# Substitutions in a minibinder against a Vibrio G5P family DNA-binding protein

The starting design was a helical minibinder of 81 residues, modelled against two patches of a G5P family DNA-binding protein from Vibrio. All structures here were computed, and the changes in binding reflect how a structure prediction model rated each interface, with nothing measured.

Target sequence: MLVIEVAPEDVKVTTRIIPARGDNPARTVYDQTVLFRMGGRSIIESRLSHDSENDRLEAGLYTLDGSSYQINNFGGAELKKGYQQTIIPLKQAIAPFMNSLK

Starting design: MVDAIVQIVVDFGKEGVKPEGVVMIARMIMRQMYGEPDDEILQAVYRAAAQARDPGASEAEIEREAREARRLIRRYARRAQ

One patch was built mainly from the target's strands. There the binder's Met1 lay against Glu5, Val6, Ala7, Gly60 and Leu61, its Ala4 touched Leu61, and its Gln32 and Met33 met the region around Val3 and Arg37.

The other patch was the target's C-terminal helix and tail. The binder's first helix set Phe12 against it and paired Asp11 and Glu15 with the target's Lys91. Val17 and Lys18 reached the tail from a binder loop, while Ile25 and Ile29 of the second helix met the target's Met98 and Leu90, respectively.

Each variant was built on, and compared with, the best design up to that point, called the parent sequence.

## M1Y+I25R+Q32N

It seemed from the prediction that M1Y+I25R+Q32N was very unfavorable to binding. The binder's Met1 had lain across the strand patch, Ile25 had rested on the target's Met98, and Gln32 had hydrogen-bonded to the backbone of the target's Arg37 and Met38. The variant could not be placed reliably, so its contacts were unknown. A rigid aromatic ring at position 1 or a charge beside Met98 might each have fitted badly, but the three substitutions could not be separated.

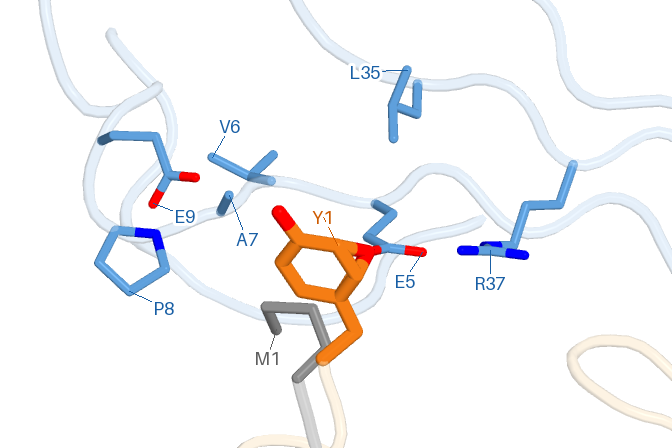
M1Y near the target's Glu5, Val6 and Ala7, with the old side chain in gray, the new one in orange and target residues in blue. Only one of the repeated predictions is pictured each time, with dashes for its possible hydrogen bonds; some don't hold up in repeat predictions, and the text doesn't count them.

## V17A+I29V

The binder bearing V17A+I29V was predicted to engage the target less tightly than the parent sequence did. Val17 had sat among the target's Met98, Leu101 and Lys102, and Ile29 against its Leu90. Both substitutions trimmed carbon from hydrophobic contacts, which may have loosened the hold on the helix, though the model gave no dependable arrangement to check.

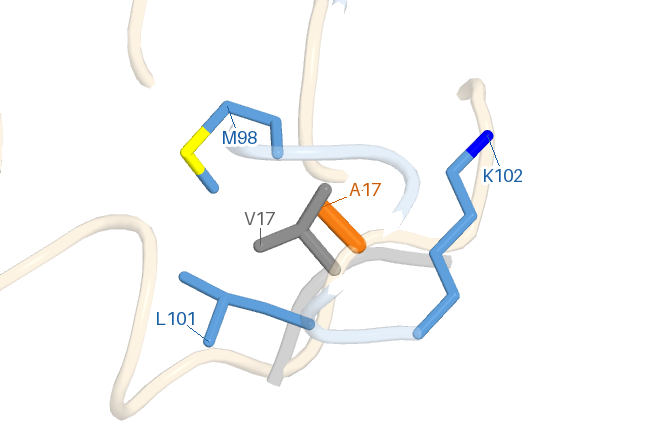
V17A beside the target's Met98, Leu101 and Lys102.

## F12L+I25T

The F12L+I25T variant showed much poorer predicted binding. Phe12 had spanned the target's Lys91, Ile94, Ala95 and Met98, about two turns of helix. Leucine offered less surface for that job, while threonine brought a hydroxyl to the nonpolar contact with Met98. Either could have mattered, and the variant's position on the target was uncertain.

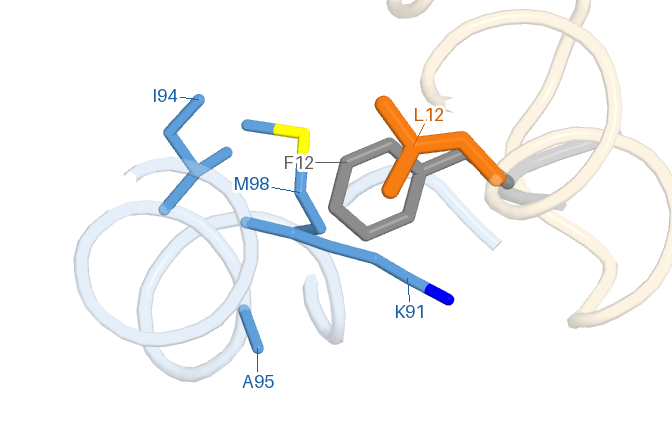
F12L with the target's Lys91, Ile94, Ala95 and Met98.

## R64A

R64A appeared inconsequential for predicted binding, and the parent sequence was retained. Position 64 lay in the binder's fourth helix and made no lasting contact with the target as arginine or alanine, so the interface had little to lose.

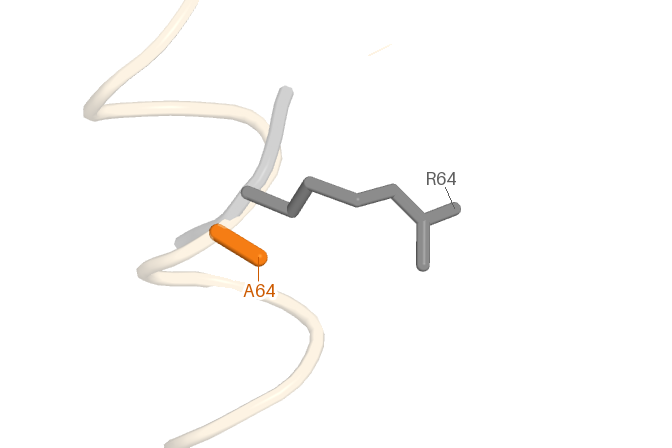
R64A, with no target residue near enough to be drawn.

## I25L

The binder bearing I25L was expected to engage the target more tightly than the parent sequence did. Isoleucine had touched only the target's Met98, whereas leucine reached Ile94 as well. Leucine branches farther from the backbone and is generally more comfortable in a helix, so either the altered shape or a steadier second helix could have helped. I25L was carried forward.

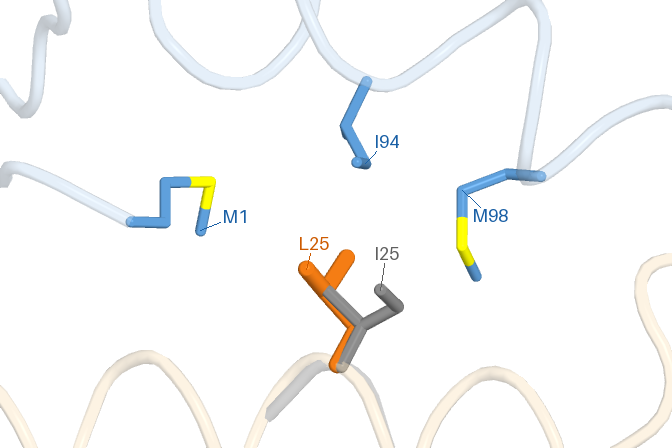
I25L with the target's Met1, Ile94 and Met98.

## M1L+R53K

The M1L+R53K variant showed far weaker binding in the model and had no trustworthy placement. The binder's Met1 had run from the target's Glu5 across to Leu61, while Arg53, in the third helix, had only grazed the target's Lys102. I would suspect the loss of methionine's long, unbranched chain, although R53K was not ruled out.

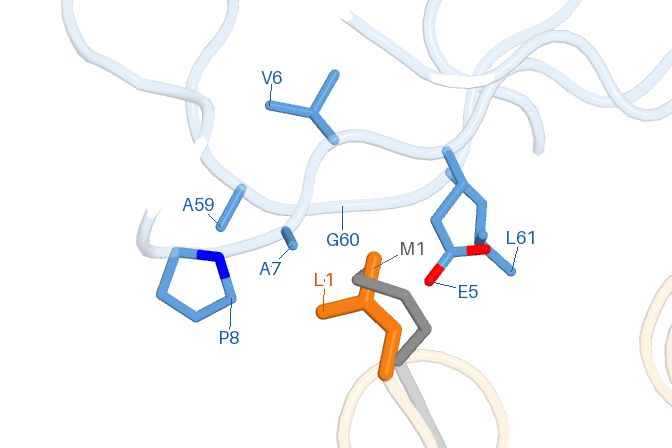
M1L among the target's Glu5, Val6, Ala7, Gly60 and Leu61.

## Q32N+A57S+Y76L

It seemed that Q32N+A57S+Y76L favored predicted binding, and all three substitutions entered the parent sequence. Gln32 had hydrogen-bonded to the backbone of the target's Met1, Arg37 and Met38. The shorter Asn32 kept the bonds to Met1 and Arg37 and still leaned on Val3, but gave up the bond to Met38 and its packing against Met1. Positions 57, in a loop, and 76, in the fourth helix, had no stable contact with the target before or after.

The contacts did not explain the gain, and no single substitution could be credited. The result did show that Asn32, also present in the first variant, could be accommodated.

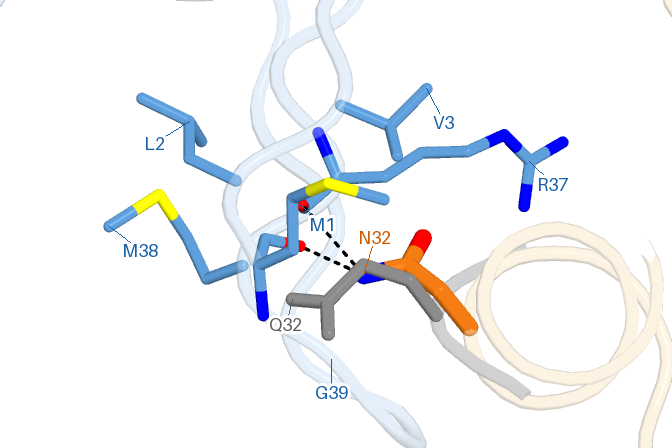
Q32N near the target's Met1, Val3, Arg37 and Met38.

## A4K+V17F

The binder bearing A4K+V17F was predicted to hold the target far less tightly than the parent sequence did. Ala4 had faced the target's nonpolar Leu61, and Val17 had fitted against the end of the target's helix. A long charged chain at one site and a large ring at the other may have crowded the interface, but no reliable complex emerged to show it.

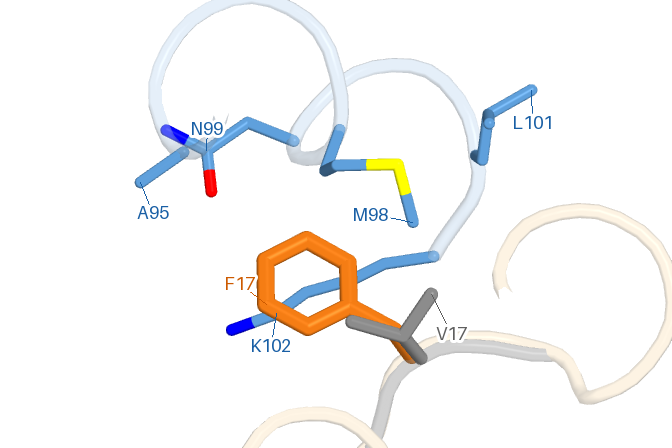
V17F with the target's Ala95, Met98, Leu101 and Lys102.

## E15L+K18R+M33V

The E15L+K18R+M33V variant showed sharply poorer computed binding and could not be positioned with confidence. Leucine could not replace the salt bridge from Glu15 to the target's Lys91, and valine lacked the reach of Met33, which had covered the target's Val3, Glu5, Arg37 and Leu61. K18R looked milder, since it kept the charge and Lys18's hydrogen bond to the target's Leu101 used only backbone atoms. The individual effects remained unresolved.

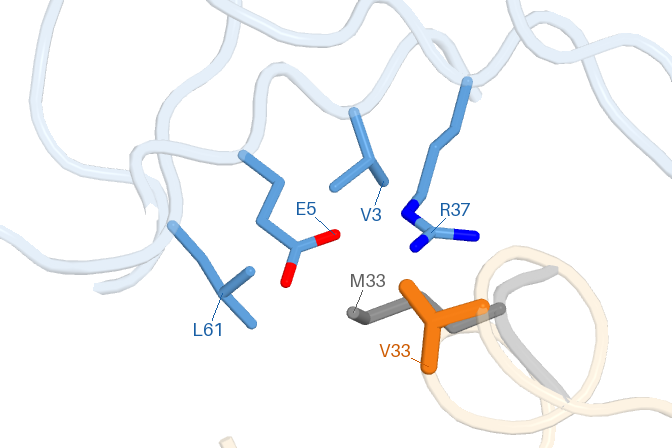
M33V facing the target's Val3, Glu5, Arg37 and Leu61.

## F12L+I29L

In the model, F12L+I29L appeared strongly unfavorable to binding. It removed the ring lying along the target's helix and reshaped the contact with the target's Leu90, and no credible placement resulted. F12L had now featured in two large losses, which cast suspicion on it, though both times it came with another substitution.

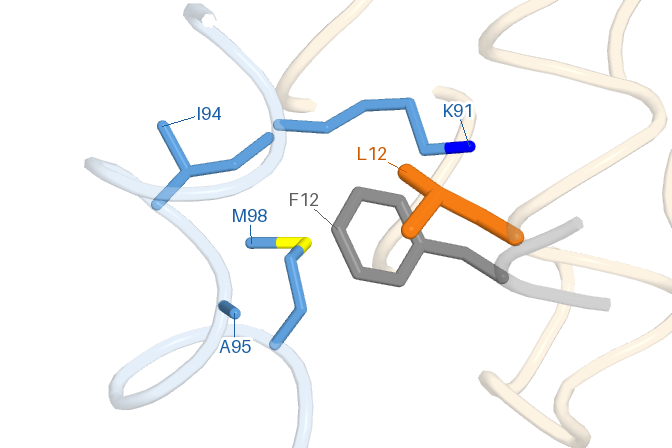
F12L opposite the target's Lys91, Ile94, Ala95 and Met98.

## A4L

The binder bearing A4L was expected to engage the target much less tightly than the parent sequence did. Leu4 touched the target's Gly60 instead of Leu61. The binder's Met1 also lost the target's Val6 and Ala7, and its Phe12 lost Ile94. I took this to mean that position 4 had little room, so that even a hydrophobic enlargement shifted the first helix and disturbed both patches.

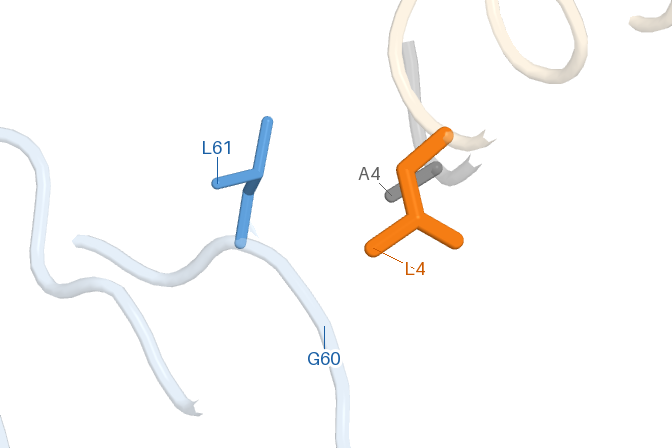
A4L beside the target's Gly60 and Leu61.

## G21F

The G21F variant showed poorer predicted binding. Gly21, in the binder's second helix, had only brushed the target's Met98 and Leu101. The new ring settled against Leu101, but the binder's Lys18 stopped packing on that residue, its Val17 lost Lys102 and its Met1 lost Ala7. The added contact apparently came at the expense of the existing fit.

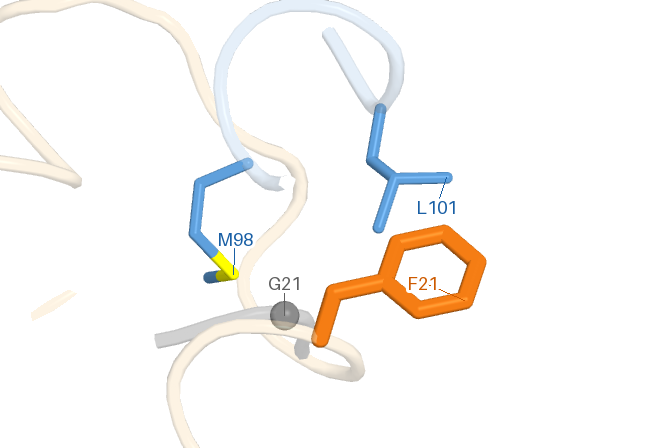
G21F with the target's Met98 and Leu101.

## F12I

It seemed that F12I was highly unfavorable to predicted binding. Ile12 kept the target's Ile94 but no longer reached Lys91, Ala95 or Met98. Packing was also lost between the binder's Lys18 and the target's Leu101, and between the binder's Leu25 and the target's Met98. This substitution stood alone and, together with the leucine variants, suggested that the site needed phenylalanine's broad, flat ring more than hydrophobicity as such.

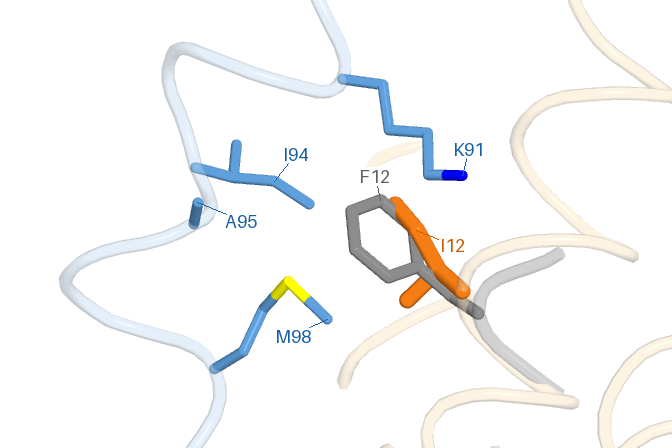
F12I alongside the target's Lys91, Ile94, Ala95 and Met98.

## M1F+A4I

The binder bearing M1F+A4I was modelled as engaging the target far less tightly than the parent sequence did, with no well-defined position. Met1 and Ala4 had both touched the target's Leu61, and both became bulkier. Crowding would agree with A4L, but the contribution of Phe1 could not be judged separately.

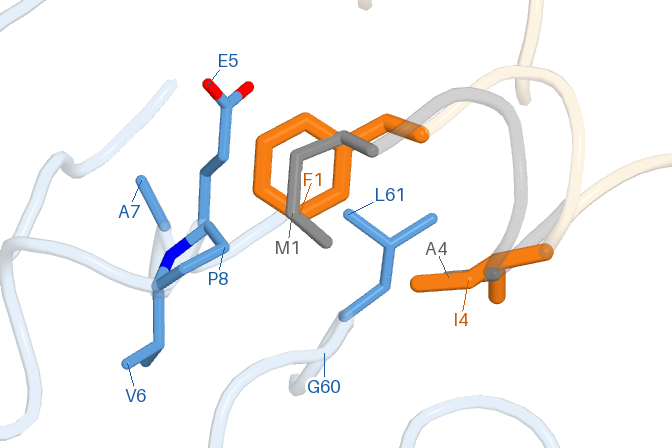
M1F+A4I near the target's Glu5, Val6, Ala7, Gly60 and Leu61.

## I5L+L25A

The I5L+L25A variant showed better predicted binding and became the parent sequence. Position 5, in the binder's first helix, only skimmed the target's Leu61 with either side chain. Ala25 kept the target's Met98 and let go of Ile94. Elsewhere, the binder's Ile8 gained a contact with Lys91 and its Val22 with Met98, while Asp11 lost its salt bridge to Lys91 and Met33 lost Glu5.

The smaller side chain may have let neighboring residues settle closer to the target's helix, although I5L could also have altered the packing. Either way, the contact with Ile94 that I25L had added proved dispensable here.

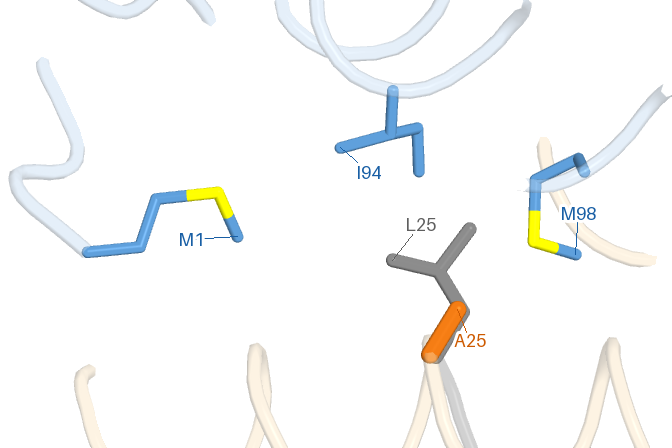
L25A with the target's Met1, Ile94 and Met98.

## G21M+M33D

The prediction suggested that G21M+M33D was very unfavorable to binding, and it gave no reliable placement. Methionine added bulk where Gly21 had lain close to the target's Met98 and Leu101, recalling G21F. Aspartate put a short, charged group where Met33 had covered the target's Val3, Arg37 and Leu61. Any attraction to Arg37 was evidently not enough to offset the combined costs.

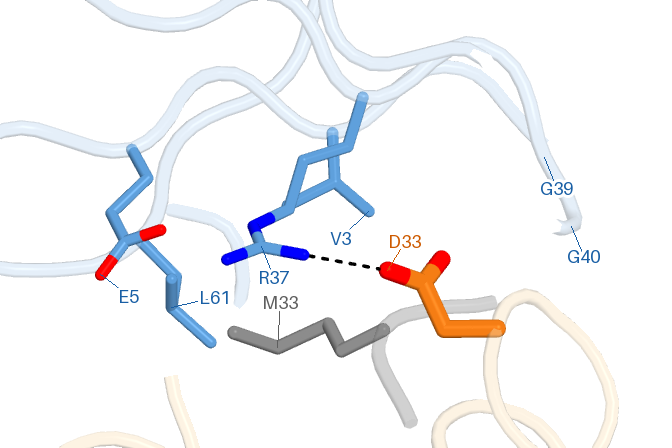
M33D near the target's Val3, Glu5, Arg37 and Leu61.

## The resulting design

The best design overall carried I5L+I25A+Q32N+A57S+Y76L relative to the start. Its predicted binding was far better, and its interface was modelled with confidence.

Final sequence: MVDALVQIVVDFGKEGVKPEGVVMAARMIMRNMYGEPDDEILQAVYRAAAQARDPGSSEAEIEREAREARRLIRRLARRAQ

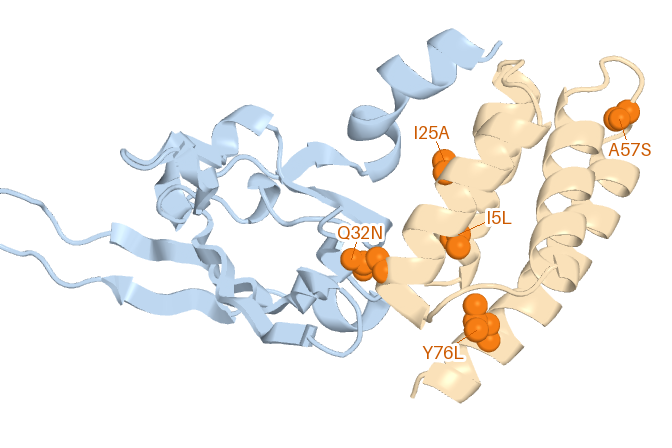
The whole final complex, with the target in pale blue, the binder in pale orange and the side chains that differ from the start as orange spheres.

## What this target wants from a binder

Along the target's helix, the predictions favored a broad aromatic ring at binder position 12, spanning Lys91, Ile94, Ala95 and Met98. They favored small residues nearby, with glycine at position 21 and, alongside Leu5, alanine at 25. Leucine also served at 25, whereas arginine and threonine appeared only in variants with much weaker predicted binding. The binder's Val17 and Ile29 supplied hydrophobic contacts, Glu15 paired with the target's Lys91, and the backbone of Lys18 bonded to the target's Leu101. These four were changed only in combinations, so the case for keeping them was less direct.

On the strand patch, the predictions favored a small residue at binder position 4, facing the target's Leu61. Again on evidence from combinations, they favored flexible methionines at positions 1 and 33, with an amide at 32 bonding to the target's backbone. The clearest things to avoid were added bulk at positions 4 and 21 and an aliphatic replacement for Phe12.